# Side-chain replacements in a minibinder against a Lysobacter SMI1/KNR4 family protein

Target sequence, possibly one domain of the protein: MAPVQAWFGAAFSAPVLAALVAQGDRFLDDRIRLYAPDELIERNATYESRDYCPGYLAIGDDSGGRAIMIDPRLPDPPVYVVDHGAMTADAFEALAPALSAWLHGR

Starting binder sequence: GITIAELKQKVDDARDEIENNPLDFEDVPNFNVLLDGFIDQANDLLKTANKDEQKKLYDILDEIDVLKFMVFKIKVPLEKEAAAAS

Backbone model:
């Protein structure tokens, strides 16, 4: 995870680091994908998320054209979705109030 | 219904159009509708796909996601990319 944090430009919170290592590289219900830690840089670089969505990391997608976005610096961030055709923070829609709640509801 | 091979061809044709032709802002909504339609077709095919077919369909979905972002960049180019569009 150190390369991902260096690429992002900030440290991730310990709970987010643990969640991405534990839950990455798997499908959740309704064809939601969470990216493996070794995919995170490539997936985010492809969508230029550091430039279009500064402060947010794409951790997966919903197989419906939307990225799943969090602020990884927060200890239990809200979870958002954004359409790949509208990759800006002002287009984010709330998916869950907290990452822990979202993952447990899976 | 559409086959996986037919869907792949439609997505490749859309990519060629996006990459090889200048798109106007007026074209963006039409491409968004087209690409969202391809996503719906991929998800319909996933309902009955075996593991090999699922892999192909997720690769197609990845390509569609990239195309949606490329179309989005026409509307919201970064400053370094805006100079190339002049």
């Amino acid at each position: 995870m150190a390369p991902v944090q260096a690429w992002f430009g900030a440290a991730f919170s310990a709970p987010v680091l643990a969640a991405l290592v534990a839950q990455g590289d798997r499908f959740l219900d309704d064809r939601i994908r969470l990216y493996a830690p070794d995919e995170l840089i490539e997936r985010n670089a492809t969508y230029e998320s550091r430039d279009y969505c500064p402060g947010y990391l794409a951790i997966g997608d919903d197989s419906g054209g939307r990225a799943i976005m969090i602020d990884p610096r927060l200890p239990d961030p809200p979870v958002y979705v954004v359409d790949h055709g509208a990759m800006t923070a002002d287009a984010f829609e709330a998916l869950a109030p907290a990452l822990s709640a979202w993952l447990h509801g899976r | 219904g559409i086959t996986i091979a037919e869907l792949k061809q439609k997505v490749d044709d859309a990519r060629d159009e996006i990459e090889n032709n200048p798109l106007d802002f007026e074209d963006v909504p039409n491409f968004n509708v087209l690409l969202d339609g391809f996503i719906d077709q991929a998800n319909d095919l996933l309902k009955t796909a075996n593991k090999d077919e699922q892999k192909k369909l997720y690769d197609i979905l990845d390509e569609i996601d990239v195309l949606k972002f490329m179309v989005f960049k026409i509307k919201v180019p970064l400053e370094k990319e805006a100079a190339a569009a002049s």

The site includes a target helix bearing R43, T46 and Y47, the strand residues D61 and D83, and loops around R31, G64 and H84. The 86-residue binder meets it mainly through helix 3, with support from helix 2. All structures and binding changes here are computed predictions, not observations. Each design makes its replacements in the best binder so far and is compared with it.

## D12->E and M70->L

Binder residues D12 (helix 1) and M70 (helix 3) make no lasting target contact. If D12->E and M70->L are tested, the design should come out about level with the start. Both replacements are conservative and neither engages the target, which probably explains the tie. Neither is kept.

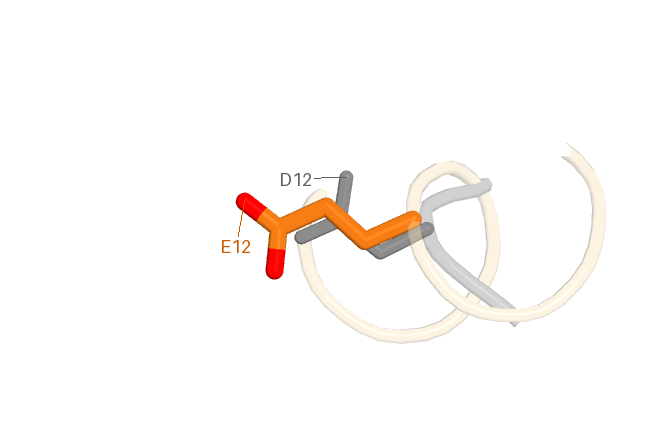
D12->E, old side chain gray and new orange, with no target residue (blue in other close-ups) near enough to draw. Dashes in these pictures mark polar contacts in a single prediction; a bond that most other predictions lack is treated as absent in the text.

## D62->A and K68->S

On helix 3, D62 forms salt bridges with target R33 and R43, despite lying near target D61. K68 pairs with target D83 and lies against G65, H84 and G85. Should the binder carry D62->A and K68->S, its predicted affinity falls sharply. No reliable bound arrangement emerges. Losing both charged groups is the likely cause, though their shares cannot be separated. The pair is discarded.

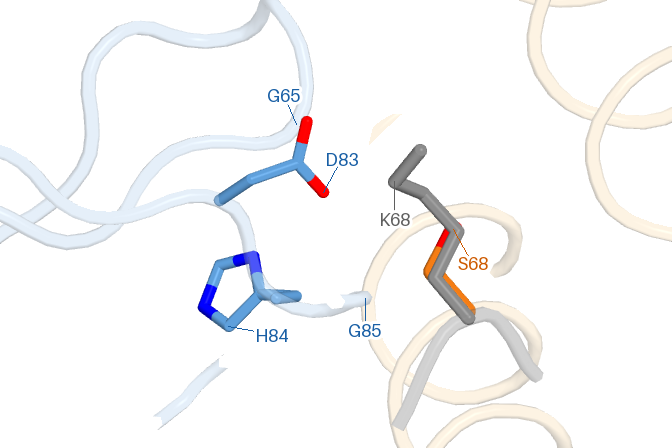
K68->S beside target G65, D83, H84 and G85.

## K68->D and F72->D

K68 pairs with target D83, while F72, a turn further on, covers target Y52 and the G85 to T88 loop. With K68->D and F72->D, the modelled hold on the target loosens greatly, and the binder cannot be placed with confidence. One aspartate would presumably repel target D83, and the other would put a charge where a nonpolar ring packed. The start remains best.

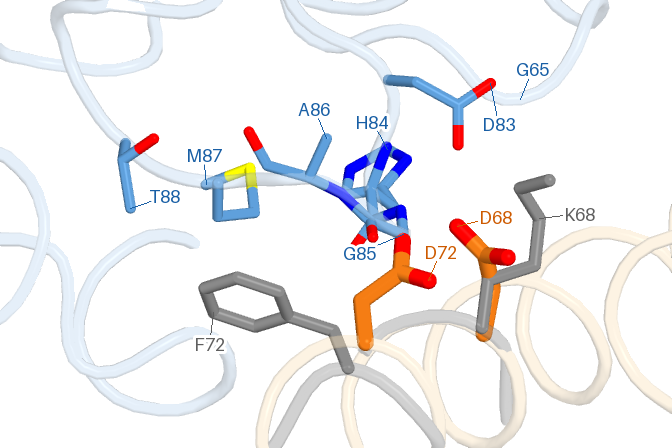
F72->D and K68->D laid onto the earlier design's pose, with target D83 and H84 to T88.

## N32->F and V66->I

N32 on helix 2 has no stable target contact, and V66 on helix 3 touches target Y47. If N32->F and V66->I are tested, the design should come out ahead of the start. F32 rests on target G85, and I66 reaches T46 as well as Y47. The added nonpolar contact plausibly outweighs the lost contacts of binder V76 with target Y52 and binder L78 with target D51. Both replacements are carried forward.

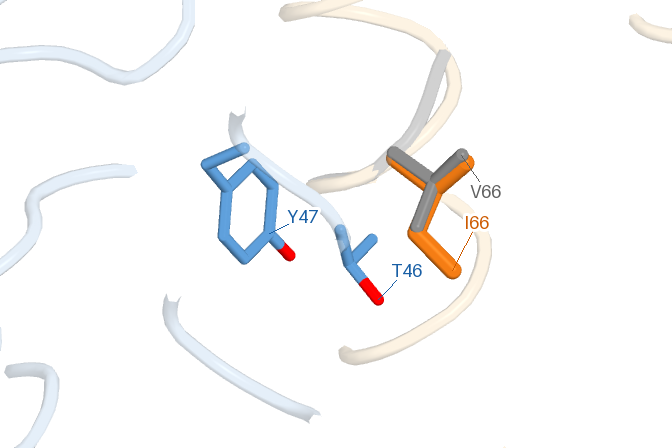
V66->I beside target T46 and Y47.

## Q41->N and L46->M

Neither Q41 nor L46, both on helix 2, steadily touches the target in the best design so far. Should the binder carry Q41->N and L46->M, its expected affinity holds roughly steady. N41 makes no contact, while M46 leans on target R31 to no evident benefit. Neither is retained.

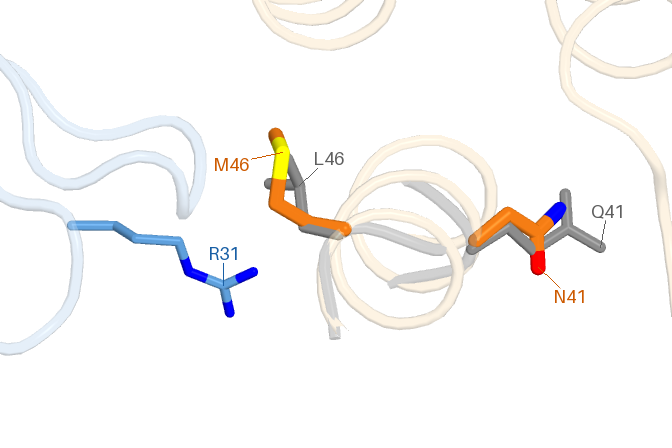
L46->M and Q41->N, with target R31.

## Q54->E and D65->N

On helix 3, Q54 lies outside the interface, while D65 touches target H84 near the like-charged D61. With Q54->E and D65->N, the computed hold is essentially unchanged. E54 stays clear, N65 touches target Y47 and H84, and binder K68 gains contact with target G85. Any repulsion relieved at position 65 appears small or offset. The pair is not adopted.

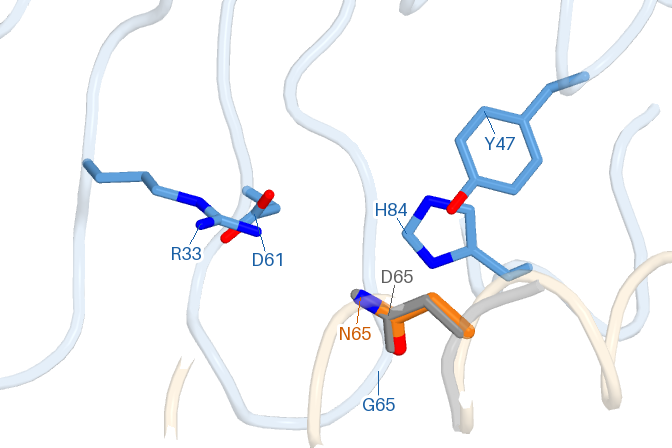
D65->N among target R33, Y47, D61, G65 and H84.

## D62->G and F72->A

D62 bridges target R33 and R43, and F72 spans target Y52 and the G85 loop. If D62->G and F72->A are tested, the design should come out far behind the best design so far. It has no dependable docking position. Salt bridges and aromatic packing are removed together, and glycine may also destabilize the helix. Both are dropped.

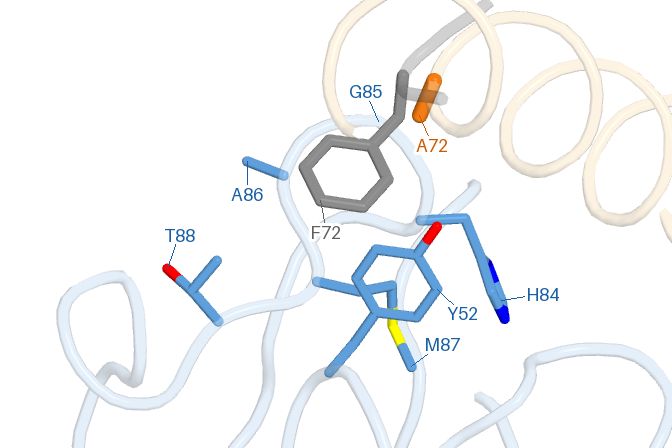
F72->A beside target Y52 and H84 to T88.

## Y58->L and K73->A

On helix 3, Y58 touches target F27 and R33 and hydrogen-bonds to the D30 backbone. K73 pairs with target E48 and rests on Y52. Should the binder carry Y58->L and K73->A, its predicted affinity stays about the same.

L58 keeps target F27 and gains a backbone hydrogen bond with R33, while A73 only grazes Y52. Elsewhere, new contacts, including binder L61 with target S63, may offset losses such as the bond from binder N43 to that serine. The E48 salt bridge seems dispensable here. Neither replacement is kept.

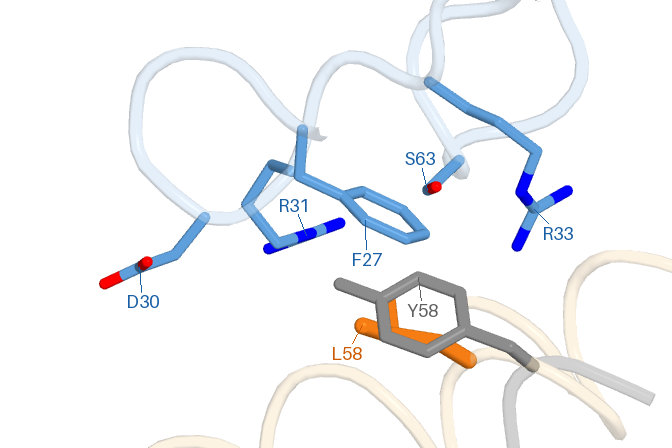
Y58->L among target F27, D30, R31, R33 and S63.

## D65->N and I66->V

D65 touches target H84 near D61, and I66 touches target T46 and Y47. With D65->N and I66->V, the modelled hold barely changes. N65 again adds target Y47, while V66 loses T46. Since asparagine also featured in an earlier tie, the extra methyl of isoleucine probably matters little. D65 and I66 stay.

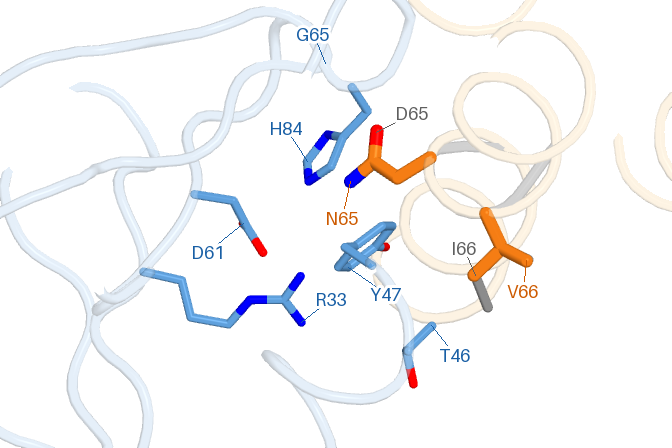
D65->N and I66->V with target R33, T46, Y47, D61, G65 and H84.

## Y58->E and F69->T

Y58 contacts target F27, D30 and R33, while F69 on helix 3 nestles among target Y47, E48, Y52 and M87. If Y58->E and F69->T are tested, the design should come out behind the best design so far. E58 retains only F27 and T69 only Y47, which binder I66 no longer touches. Threonine is probably too small for the ring's space, though the new charge at 58 may contribute. The pair is discarded.

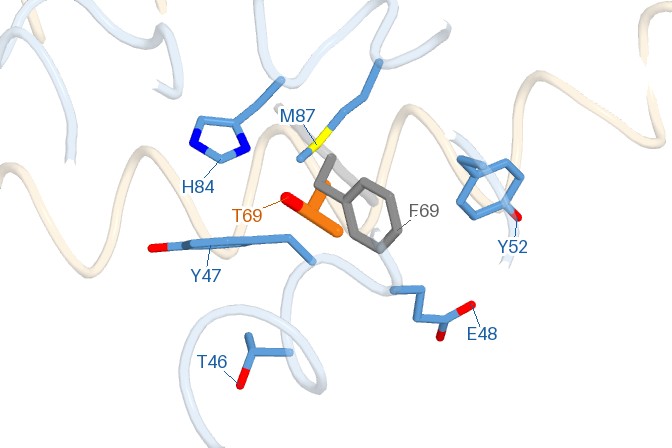
F69->T among target T46, Y47, E48, Y52, H84 and M87.

## F32->L and K73->A

F32 rests on target G85, and K73 engages target E48 and Y52. Should the binder carry F32->L and K73->A, its expected affinity falls. L32 scarcely reaches G85, and A73 scarcely reaches Y52. Because K73->A was tolerated alongside Y58->L, the lost ring is the likelier cause, as a flat surface suits exposed glycine backbone. Neither is adopted.

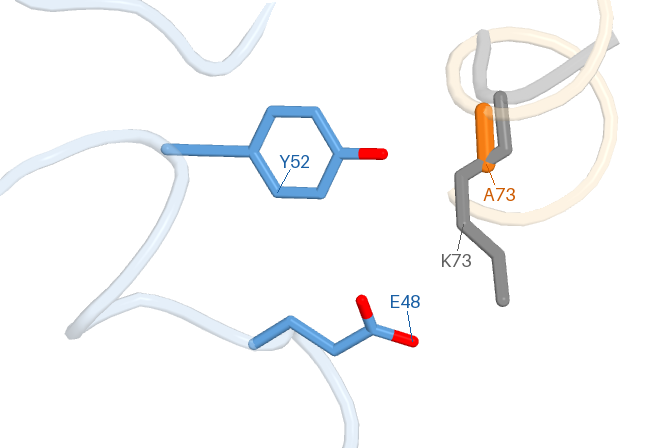
K73->A beside target E48 and Y52.

## Y58->L and F72->L

Y58 sits by target F27, D30 and R33, and F72 covers target Y52 and G85 to T88. With Y58->L and F72->L, the computed hold loosens. L58 touches only F27, L72 misses T88, and binder K73 leaves target Y52. The earlier tie involving Y58->L points toward position 72, where leucine may fill the surface less fully. Both aromatics stay.

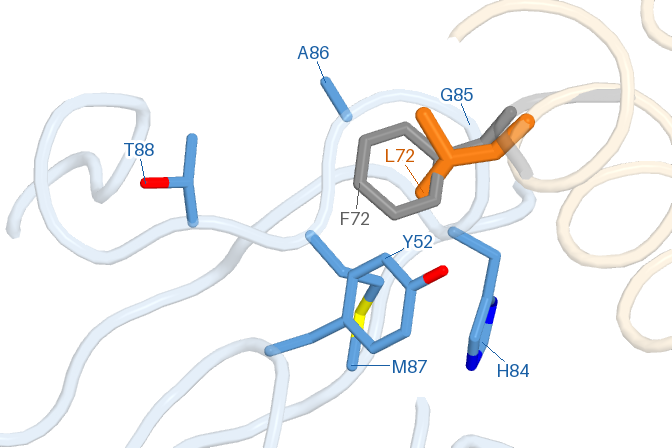
F72->L beside target Y52 and H84 to T88.

## N43->L and K73->W

N43 on helix 2 hydrogen-bonds to target R31 and the S63 backbone, and K73 pairs with target E48 beside Y52. If N43->L and K73->W are tested, the design should come out far behind the best design so far. L43 makes only glancing contact, while W73 touches Y52 without a salt bridge. That bridge was dispensable once before, so leucine in a polar niche, or tryptophan's bulk, is more likely responsible. Both are dropped.

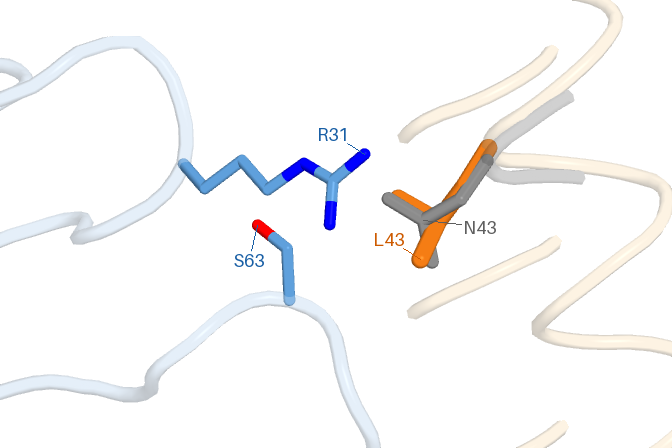
N43->L beside target R31 and S63.

## P29->A and Y58->R

P29 on helix 2 has no persistent target contact, whereas Y58 engages target F27, D30 and R33. Should the binder carry P29->A and Y58->R, its predicted affinity rises. A29 stays clear, R58 touches only F27, and binder N43 loses its hydrogen bond to target R31. These contacts do not explain the gain, and neither replacement can be credited alone. Both are carried forward.

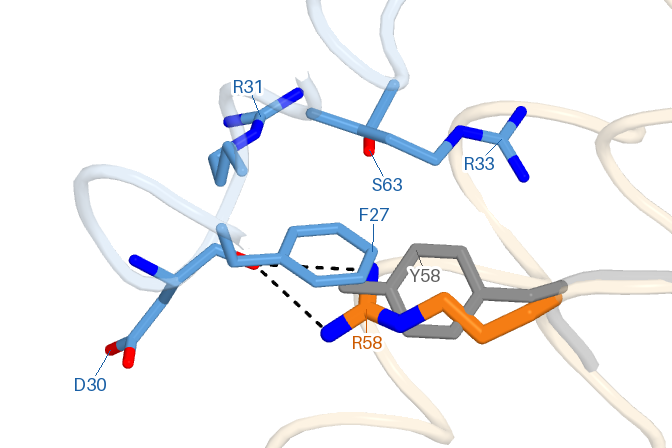
Y58->R among target F27, D30, R31, R33 and S63.

## R58->A and K68->G

R58 lies on target F27, and K68 pairs with target D83 while touching H84. With R58->A and K68->G, the modelled hold loosens greatly. A58 only brushes target F27 and R33, and G68 only brushes H84 and G85. Binder D65 gains a hydrogen bond to the target G65 backbone, but lost packing, the missing salt bridge and glycine's flexibility probably outweigh it. The pair is discarded.

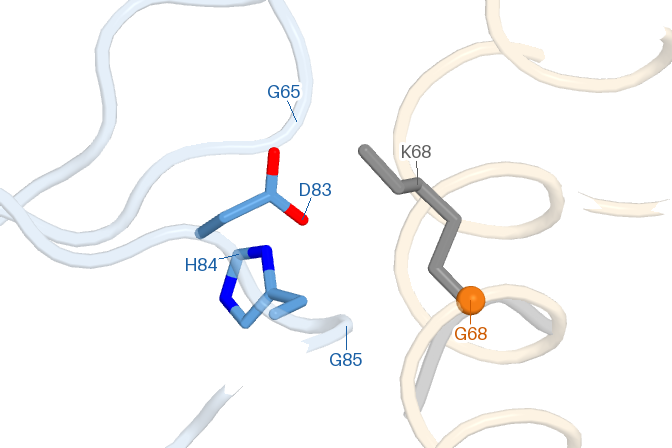
K68->G beside target G65, D83, H84 and G85.

## Q54->E and D65->N with A29 and R58

Q54 still lies outside the interface, and D65 still touches target H84 near D61. If Q54->E and D65->N are tested in this background, the design should come out about level with the best design so far. N65 again adds target Y47, and binder K73 gains packing on target E48. Position 65 appears to accept acid or amide equally. Neither replacement is kept.

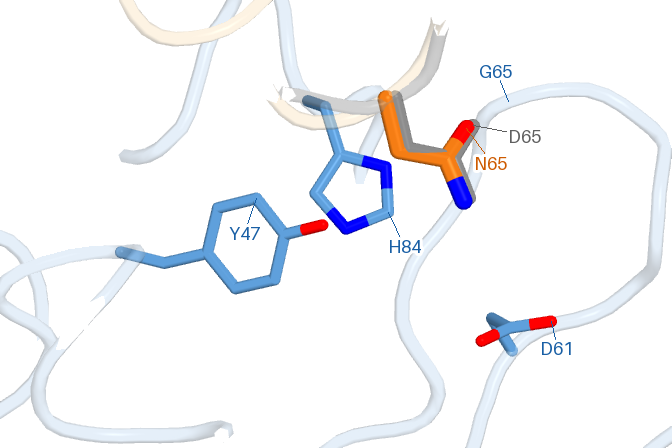
D65->N among target Y47, D61, G65 and H84.

## D62->N and K68->R

D62 forms salt bridges with target R33 and R43, and K68 with target D83. Should the binder carry D62->N and K68->R, its predicted affinity falls sharply. N62 still hydrogen-bonds to both arginines, but without a charge. R68 keeps D83 and bonds to the target G65 backbone, yet leaves H84, and binder F72 loses target T88. Neutralizing position 62 is a likely cause, although the bulkier arginine may also fit poorly. Both are dropped.

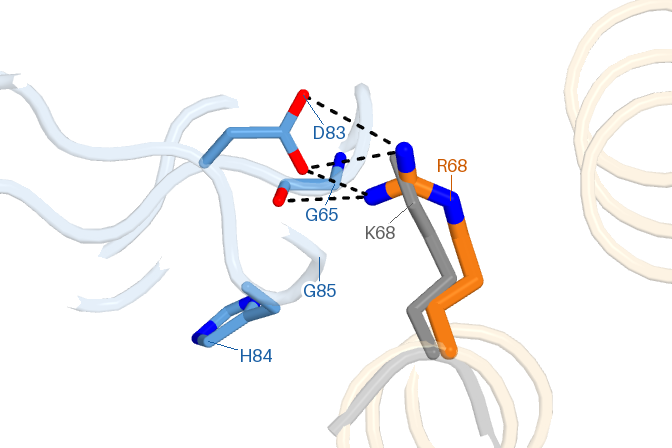
K68->R beside target G65, D83, H84 and G85.

## The best design

The best design overall carries P29->A, N32->F, Y58->R and V66->I. It is predicted to bind far better than the start, with a confidently modelled interface in which binder K75 also hydrogen-bonds to the target G85 backbone.

Final binder sequence: GITIAELKQKVDDARDEIENNPLDFEDVANFFVLLDGFIDQANDLLKTANKDEQKKLRDILDEIDILKFMVFKIKVPLEKEAAAAS

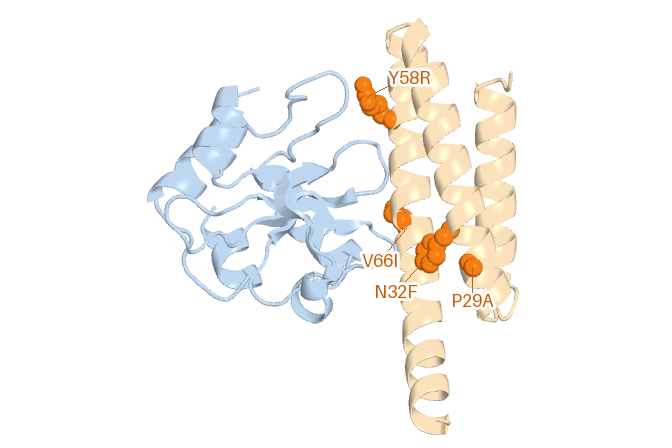
The final complex, target pale blue and binder pale orange, with side chains that differ from the start as orange spheres.

## What this target wants from a binder

The predictions favor a helix that combines matched charges with aromatic packing. An acid at binder position 62 meets target R33 and R43, and lysine at 68 meets target D83. Phenylalanines at 69 and 72 cover the target surface from Y47 and Y52 to the G85 loop. On helix 2, the predictions favor phenylalanine at 32 against target G85 and a small polar residue at 43 by target R31 and S63. These assignments are inferences, since replacements always came in pairs.

Binder position 58 appears to need enough length to reach target F27, and the best design has arginine there together with A29. There is latitude for aspartate or asparagine at 65, valine or isoleucine at 66, and conservative changes outside the interface. The predictions argue against neutralizing D62, replacing K68 even with arginine, shrinking F32, F69 or F72, or combining leucine at 43 with tryptophan at 73.